# Editing a nanobody against an MqsR family toxin

The binder, a nanobody, covers the N-terminal tail of a type II toxin-antitoxin MqsR family toxin from Gammaproteobacteria, along with the helix that follows and a neighboring strand-and-loop patch. All structures here are computed, and every change in binding is a model's prediction about the interface, not a measurement.

Target sequence: MPYYSLETIHEVAKDENKIFLSRLAQRDASNLGYTKKDIAACLKELNNSNFINTQKYNRIVMDAYRISCQVSSGNRDDIYIKLKLTSEYKVVISLGSFHLSR

Starting nanobody: QVQLQESGGGLVQAGGSLRLSCTASGRSISIFGMGWFRQAPGKDREFVAAISGSGSYTDNAGSVKGRFTISRDNAKNTVYLQMNSLKPEDTAVYYCAAIVALRGPTVDDVLYWGQGTQVTVSS

Folding the sequences together gives this model.
Amino acid sequence: MPYYSLETIHEVAKDENKIFLSRLAQRDASNLGYTKKDIAACLKELNNSNFINTQKYNRIVMDAYRISCQVSSGNRDDIYIKLKLTSEYKVVISLGSFHLSR
Amino acid sequence: QVQLQESGGGLVQAGGSLRLSCTASGRSISIFGMGWFRQAPGKDREFVAAISGSGSYTDNAGSVKGRFTISRDNAKNTVYLQMNSLKPEDTAVYYCAAIVALRGPTVDDVLYWGQGTQVTVSS
């Protein structure tokens, strides 16, 4: 069971401007050819069967997922996603990881 | 913006029941998880119960499991907490909350807080 609400993730992902990537996640996504639109589409497809585990880093909690994503003009990739929802002033998706799953 | 208003608090004898309501205004809460937290005098605000946006998933703190039931009516933009078998230890201010996490959320997972409603359980 994911820590963060999948229903909220799906709703927030409808607005790609509410999706923020770490420097490493952005580099990896760009190297794979994924735009924010492609990433949003993938996030909207997340479900419980994609959930791996919840990871805690000091005071930060993140959920890890593995999902088959499609880049706009390419094949499907097996992607490892690590994410959180923020709750302070507005709800956004923060991606810690977006890279090929081993 | 969402404003949350609790109602239904009051004084009740131990073993009794009480139903809290929380009505949201400003926008629909159907896309958010909702929860109840409580704060007893001199203690930190603690998690009580959570419900998913659709109502398909719920979680309860161990101390209230089997006694409290969270539910929601999205058509009325309202969340409920049915409290049964009340104990003096349940005495607290109860807060409705919009939350981003469903599995044992903490205060750090809260988007919007209600004003709170007092529940007092006499022995």

Numbering runs sequentially along each chain, not by an antibody scheme. Residues belong to the binder unless marked as the target's.

## G33→T + Y57→R

G33 in CDR1 grazes target T8, while Y57 in CDR2 rests against target M1. The mutant ranks far lower than the start, and the model cannot place it reliably. Threonine may crowd a tight spot, or arginine may replace the aromatic ring poorly.

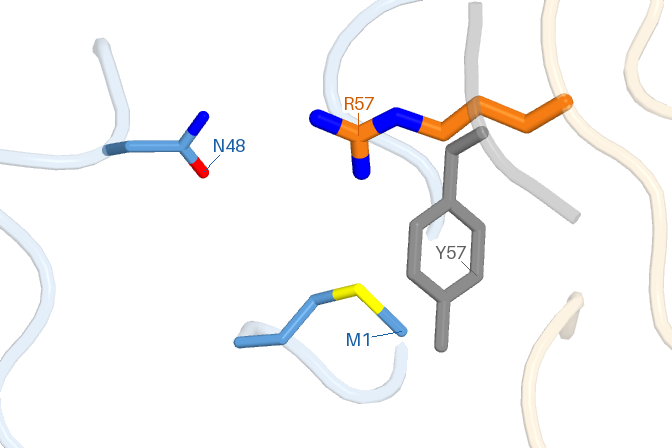
Y57→R near target M1 and N48, with the old side chain gray, the new one orange and target residues blue. Throughout, dashed lines are the polar contacts of just the one model drawn; the description keeps to bonds found in a majority of the models.

## S52→H

S52 in CDR2 makes only glancing contact with target E7. Histidine brings a large predicted loss and leaves the binding mode uncertain. Its rigid ring may fit awkwardly at the start of the target helix.

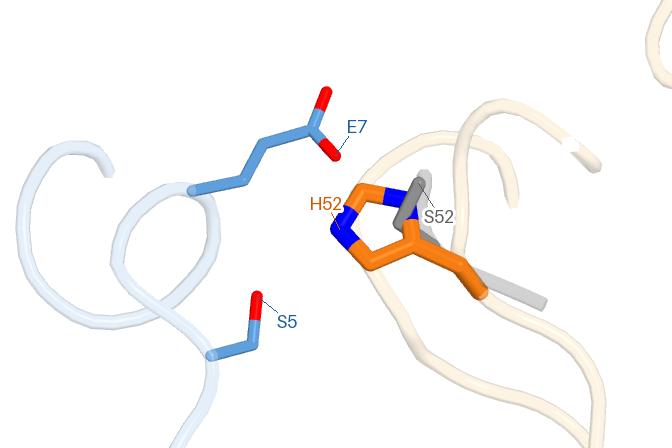
S52→H beside target S5 and E7.

## G33→A + S52→Q

Both original residues are marginal contacts, G33 with target T8 and S52 with target E7. Predicted affinity rises, and this becomes the best design so far. A33 brushes target S5 and T8, while Q52 lies against target E7 and hydrogen-bonds to it as S54 gives up a bond there. Glutamine's reach and flexible amide plausibly help, though alanine may share the credit.

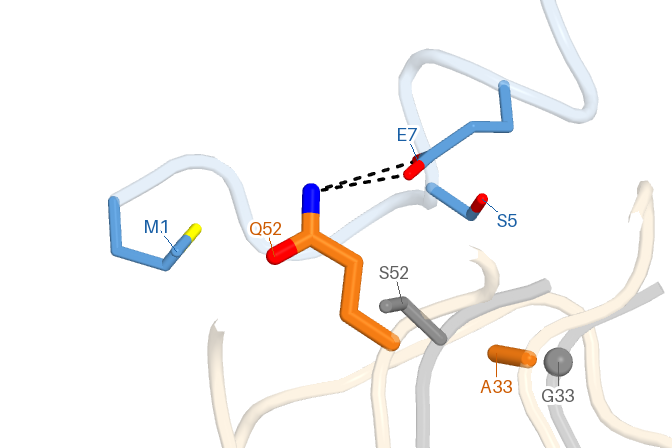
G33→A + S52→Q with target M1, S5 and E7.

## A33→Y

A33 sits just within reach of target S5 and T8. With tyrosine, the design ranks far lower and has no dependable placement. A site that accepts glycine or alanine probably lacks room for a ring.

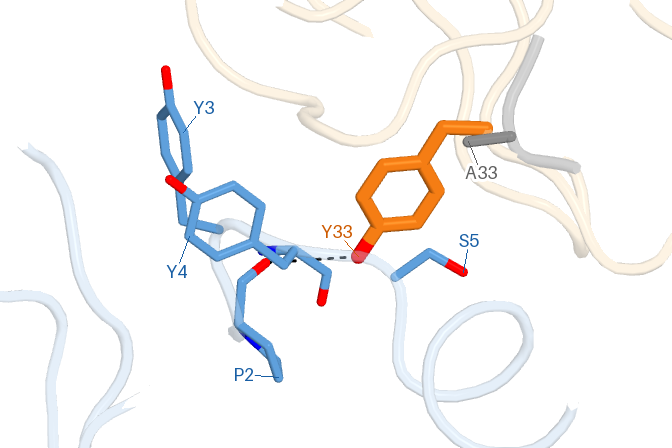
A33→Y near target P2, Y3, Y4 and S5.

## Y57→R + R103→N

Y57 contacts target M1. R103 in CDR3 lies along target M1 and Y3, hydrogen-bonding to the M1 backbone and to target T54. The predicted loss is large, and no reliable complex emerges. Asparagine is probably too short to replace arginine, and the ring at 57 is gone too.

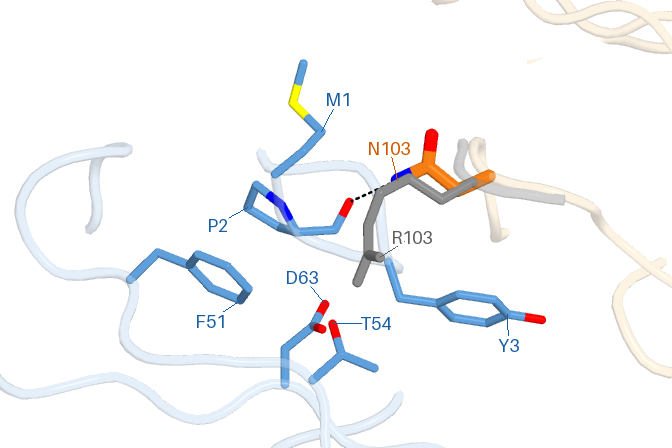
R103→N with target M1, Y3, T54 and their neighbors.

## S54→R + Y57→I

The backbone of S54 in CDR2 hydrogen-bonds to target E7, and Y57 leans on target M1. Predicted affinity falls sharply. R54 keeps the backbone bond and lies against target E7 without forming a salt bridge, I57 still meets target M1, and Q52 loses its bond to target E7. Arginine may disturb that bond, but the contacts hardly explain so large a drop.

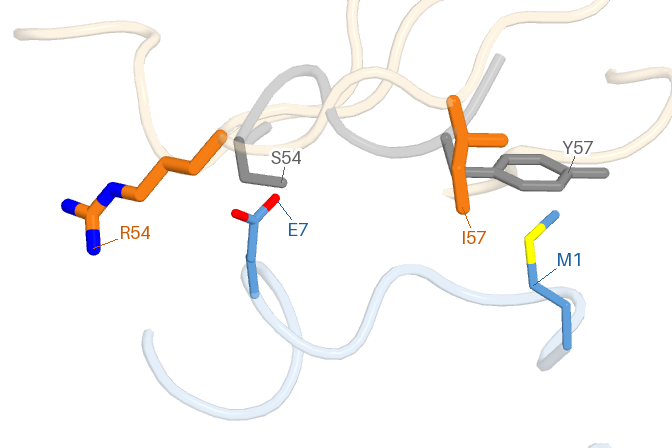
S54→R + Y57→I beside target M1 and E7.

## I31→L + Y57→R

I31 in CDR1 touches target E11 and bonds through its backbone to target T8; Y57 covers target M1. This mutant ranks far lower, its position on the target unresolved. Y57→R is common to several steep losses and is therefore suspect, although it never appears alone.

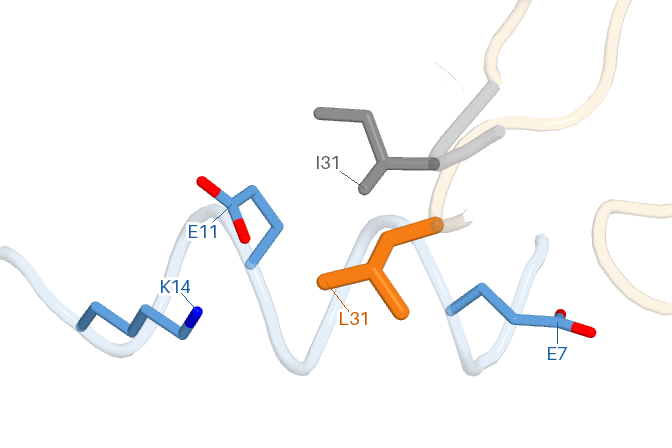
I31→L near target E7, E11 and K14.

## Y57→H + R103→A

Both Y57 and R103 flank target M1, and R103 also reaches target Y3 and T54. The result is a large predicted loss with no trustworthy pose. Shortening both side chains probably loosens the hold on the target's N-terminus.

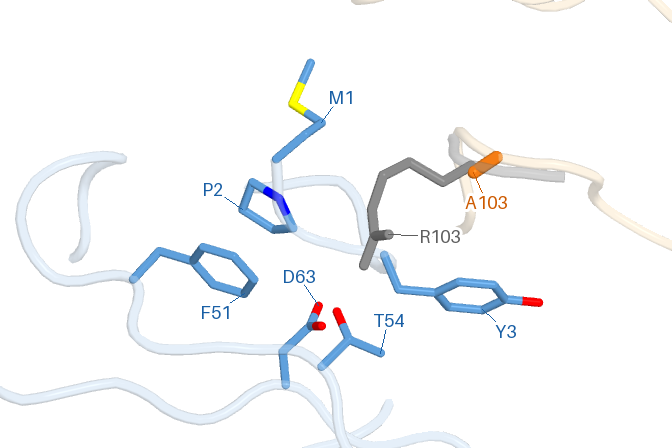
R103→A with target M1, Y3, T54 and surrounding residues.

## Q52→K

Q52 lies against target E7 and hydrogen-bonds to it. Lysine ranks lower. It keeps the contact but not the bond, so an opposite charge seems no substitute for a well-placed amide. Elsewhere, F32 and L111 meet target Y89, while L111 leaves target V91 and D108 loses its backbone bond to target S87.

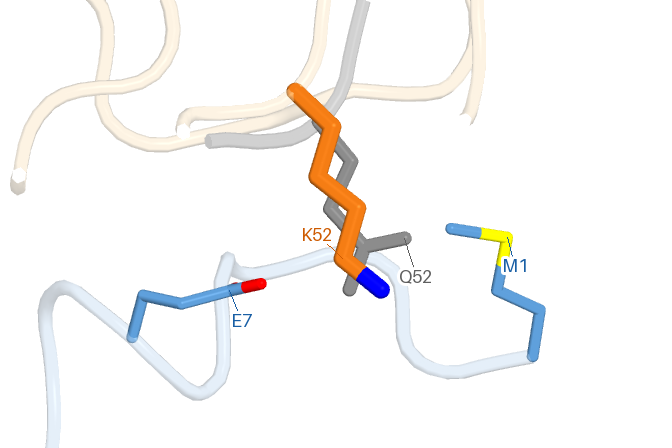
Q52→K beside target M1 and E7.

## S54→K + R103→F

S54 offers a backbone bond to target E7, and R103 links target M1, Y3 and T54. Predicted affinity drops steeply, and the model finds no convincing arrangement. Phenylalanine cannot make arginine's hydrogen bonds, though lysine at 54 may also be at fault.

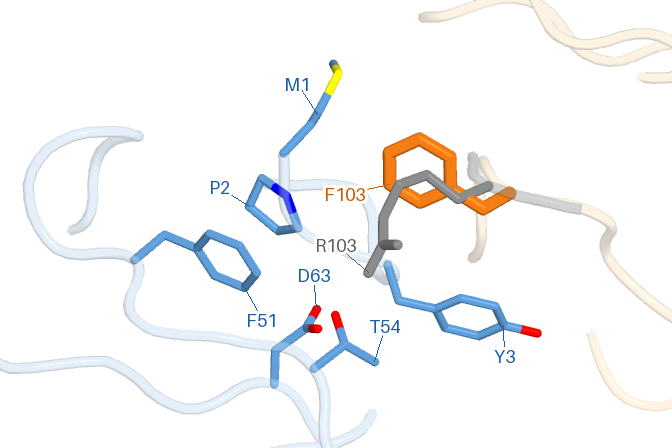
R103→F among target M1, Y3, T54 and nearby residues.

## I31→P + I99→V

I31 meets target T8 and E11, whereas I99 in CDR3 has no lasting target contact. The pair yields a predicted gain and is carried forward with A33 and Q52. P31 retains the old contacts and adds a backbone-to-backbone bond with target T8. Proline may steady CDR1, though valine could act indirectly. The shift toward target Y89 seen with Q52→K recurs, so it alone is unlikely to explain the gain.

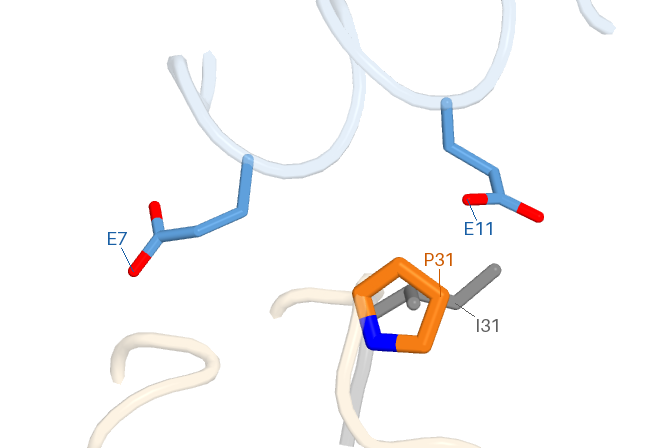
I31→P beside target E7 and E11.

## L111→S

L111 in CDR3 rests on target S87 and Y89. Serine ranks far higher and joins the best design so far. It hydrogen-bonds to the backbone of target S87 and to target Y89, still lying against that tyrosine. F32 gains contact with target T8 and E11, and Q52 moves its bond from target E7 to S5. Shedding leucine's bulk may let the whole binder seat better.

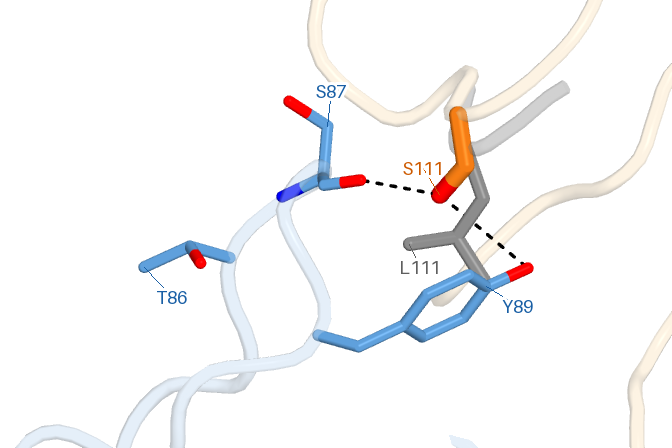
L111→S with target T86, S87 and Y89.

## R103→K + S111→G

R103 holds target M1, Y3 and T54, while S111 bonds to target S87 and Y89. Predicted affinity is essentially unchanged, and the edits are not kept. K103 loses target T54 but preserves the other contacts, and G111 only skims its partners. Unless the edits offset each other, a long cation suffices at 103, and smallness matters more than hydrogen bonding at 111.

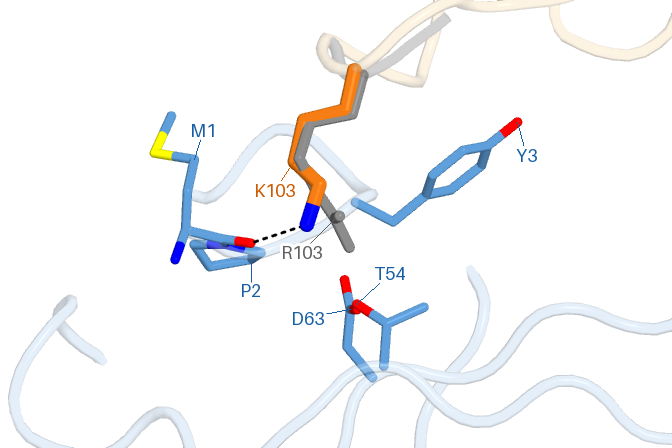
R103→K with target M1, P2, Y3, T54 and D63.

## L102→H

L102 in CDR3 pairs its backbone with target Y3 and sets its side chain against target S5. Histidine gives a predicted loss. It keeps both contacts and adds target M1, but Q52 no longer bonds to target S5. The polar ring may unsettle the neighborhood that leucine supports.

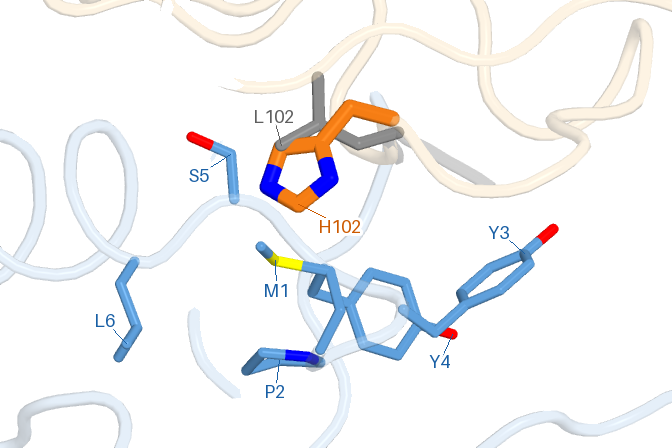
L102→H along target residues M1 to L6.

## S54→G + L102→S

In the best design so far, S54 bonds to target E7 through both backbone and side chain, and L102 meets target Y3 and S5. The mutant ranks lower. Only the backbone bonds survive at these positions, and Q52 loses its hold on target S5 and E7. Both side chains may help organize this patch, but their effects are not separated.

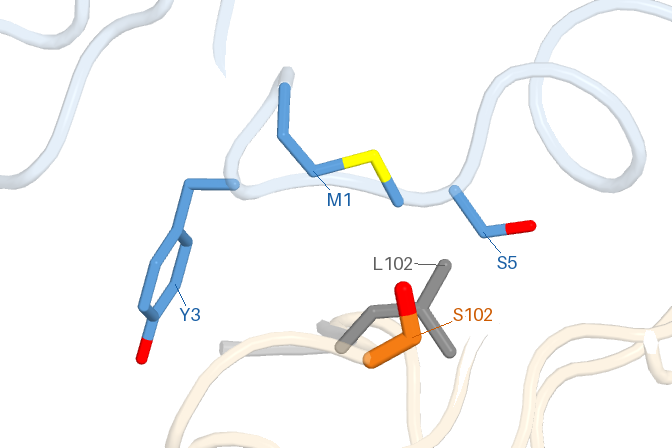
L102→S near target M1, Y3 and S5.

## A101→K + R103→S

A101 in CDR3 sits against target Y3, which R103 contacts along with target M1 and T54. Predicted affinity falls a long way, with no credible docking. Lysine may overfill alanine's place, while serine lacks arginine's reach and charge.

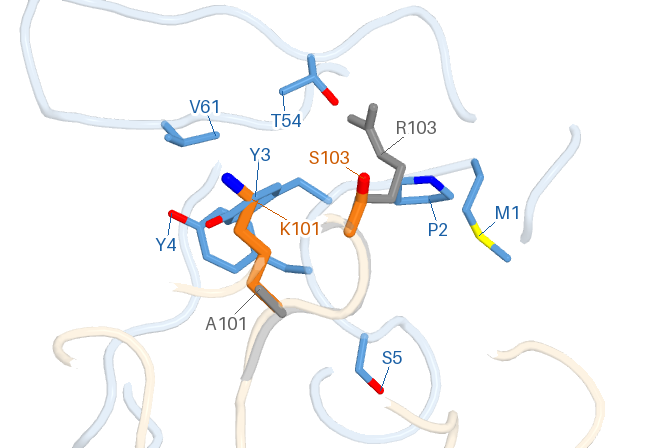
A101→K + R103→S laid onto the earlier design's pose, near target M1 to S5, T54 and V61.

## V100→L + R103→L

V100 in CDR3 nestles among target Y4, L85, T86 and Y89 and pairs its backbone with target S5. R103 grips the target's N-terminal tail. A large predicted loss follows, and the complex is poorly defined. Leucine may be too long at 100 and cannot supply side-chain hydrogen bonds at 103.

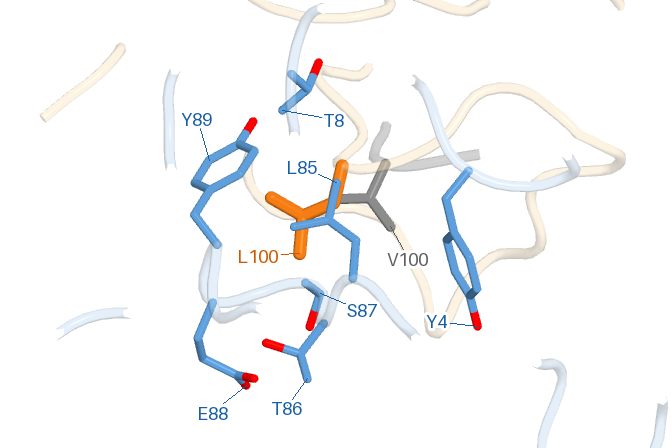
V100→L laid onto the earlier design's pose, with target Y4, T8 and L85 to Y89.

## D108→N + Y112→F

In CDR3, D108 scarcely reaches target S87, and Y112 lies against target Y89. The mutant ranks about level and is not adopted. Both contacts persist, and V100 picks up target S87. Neither the charge at 108 nor the hydroxyl at 112 appears essential.

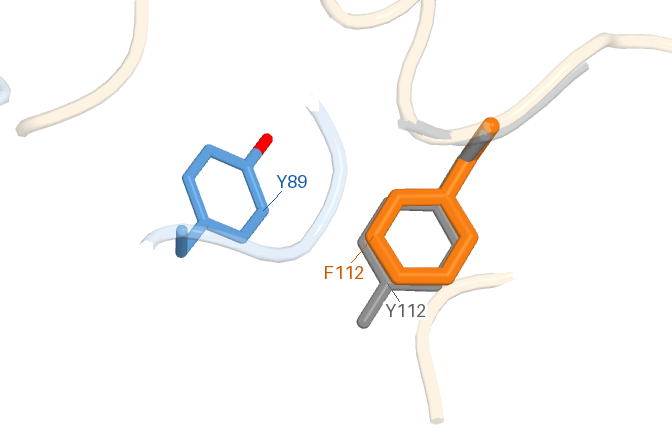
Y112→F beside target Y89.

## Q52→H

Q52 hydrogen-bonds to target S5 and rests against target E7. Predicted affinity falls with histidine, which keeps the E7 contact but loses the bond. As with S52→H, the ring seems poorly shaped for this polar site.

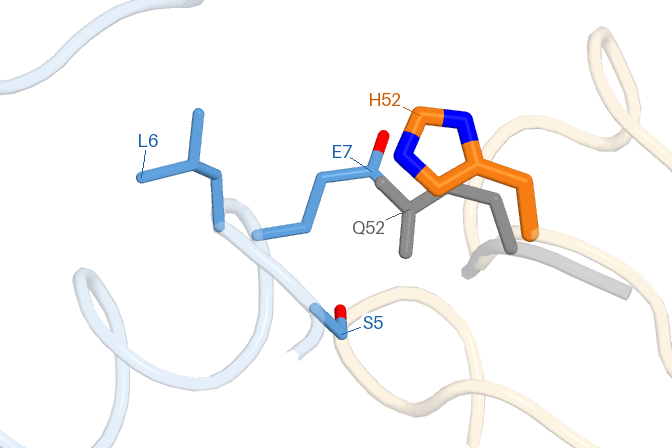
Q52→H with target S5, L6 and E7.

## The resulting design

The overall best carries I31→P + G33→A + S52→Q + I99→V + L111→S. It ranks far higher than the start, with a confidently predicted interface.

Its sequence: QVQLQESGGGLVQAGGSLRLSCTASGRSISPFAMGWFRQAPGKDREFVAAIQGSGSYTDNAGSVKGRFTISRDNAKNTVYLQMNSLKPEDTAVYYCAAVVALRGPTVDDVSYWGQGTQVTVSS

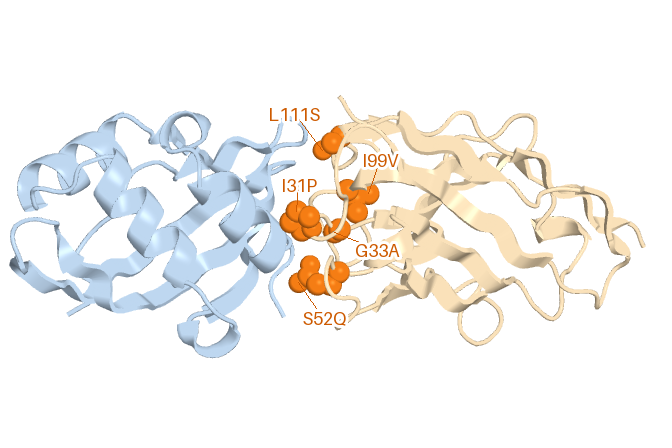
The final complex, with the target pale blue, the binder pale orange and side chains that differ from the start as orange spheres.

## What this target wants from a binder

The predictions favor a CDR3 that runs along the target's N-terminal tail, pairing the backbones of V100 and L102 with target S5 and Y3. The favored designs keep compact side chains at 100 and 101, leucine at 102, and D109 bonded to target Y3. Position 103 appears to want arginine or lysine, and 57 its tyrosine against target M1, although both are only ever edited alongside another position.

At the target helix, the predictions favor glutamine at 52 and serine at 54 facing target S5 and E7, and proline at 31, tested with valine at 99, beside target T8 and E11. F32 and a salt bridge from R27 to target E11 complete that patch. Near target S87 and Y89, they favor a small residue at 111, with either tyrosine or phenylalanine at 112.

They disfavor a large side chain at 33, histidine at 52 or 102, and leucine's bulk at 111. Added positive charge facing target E7 brings no predicted gain in any mutant tried, which suggests that fit and hydrogen-bond geometry count for more there than charge.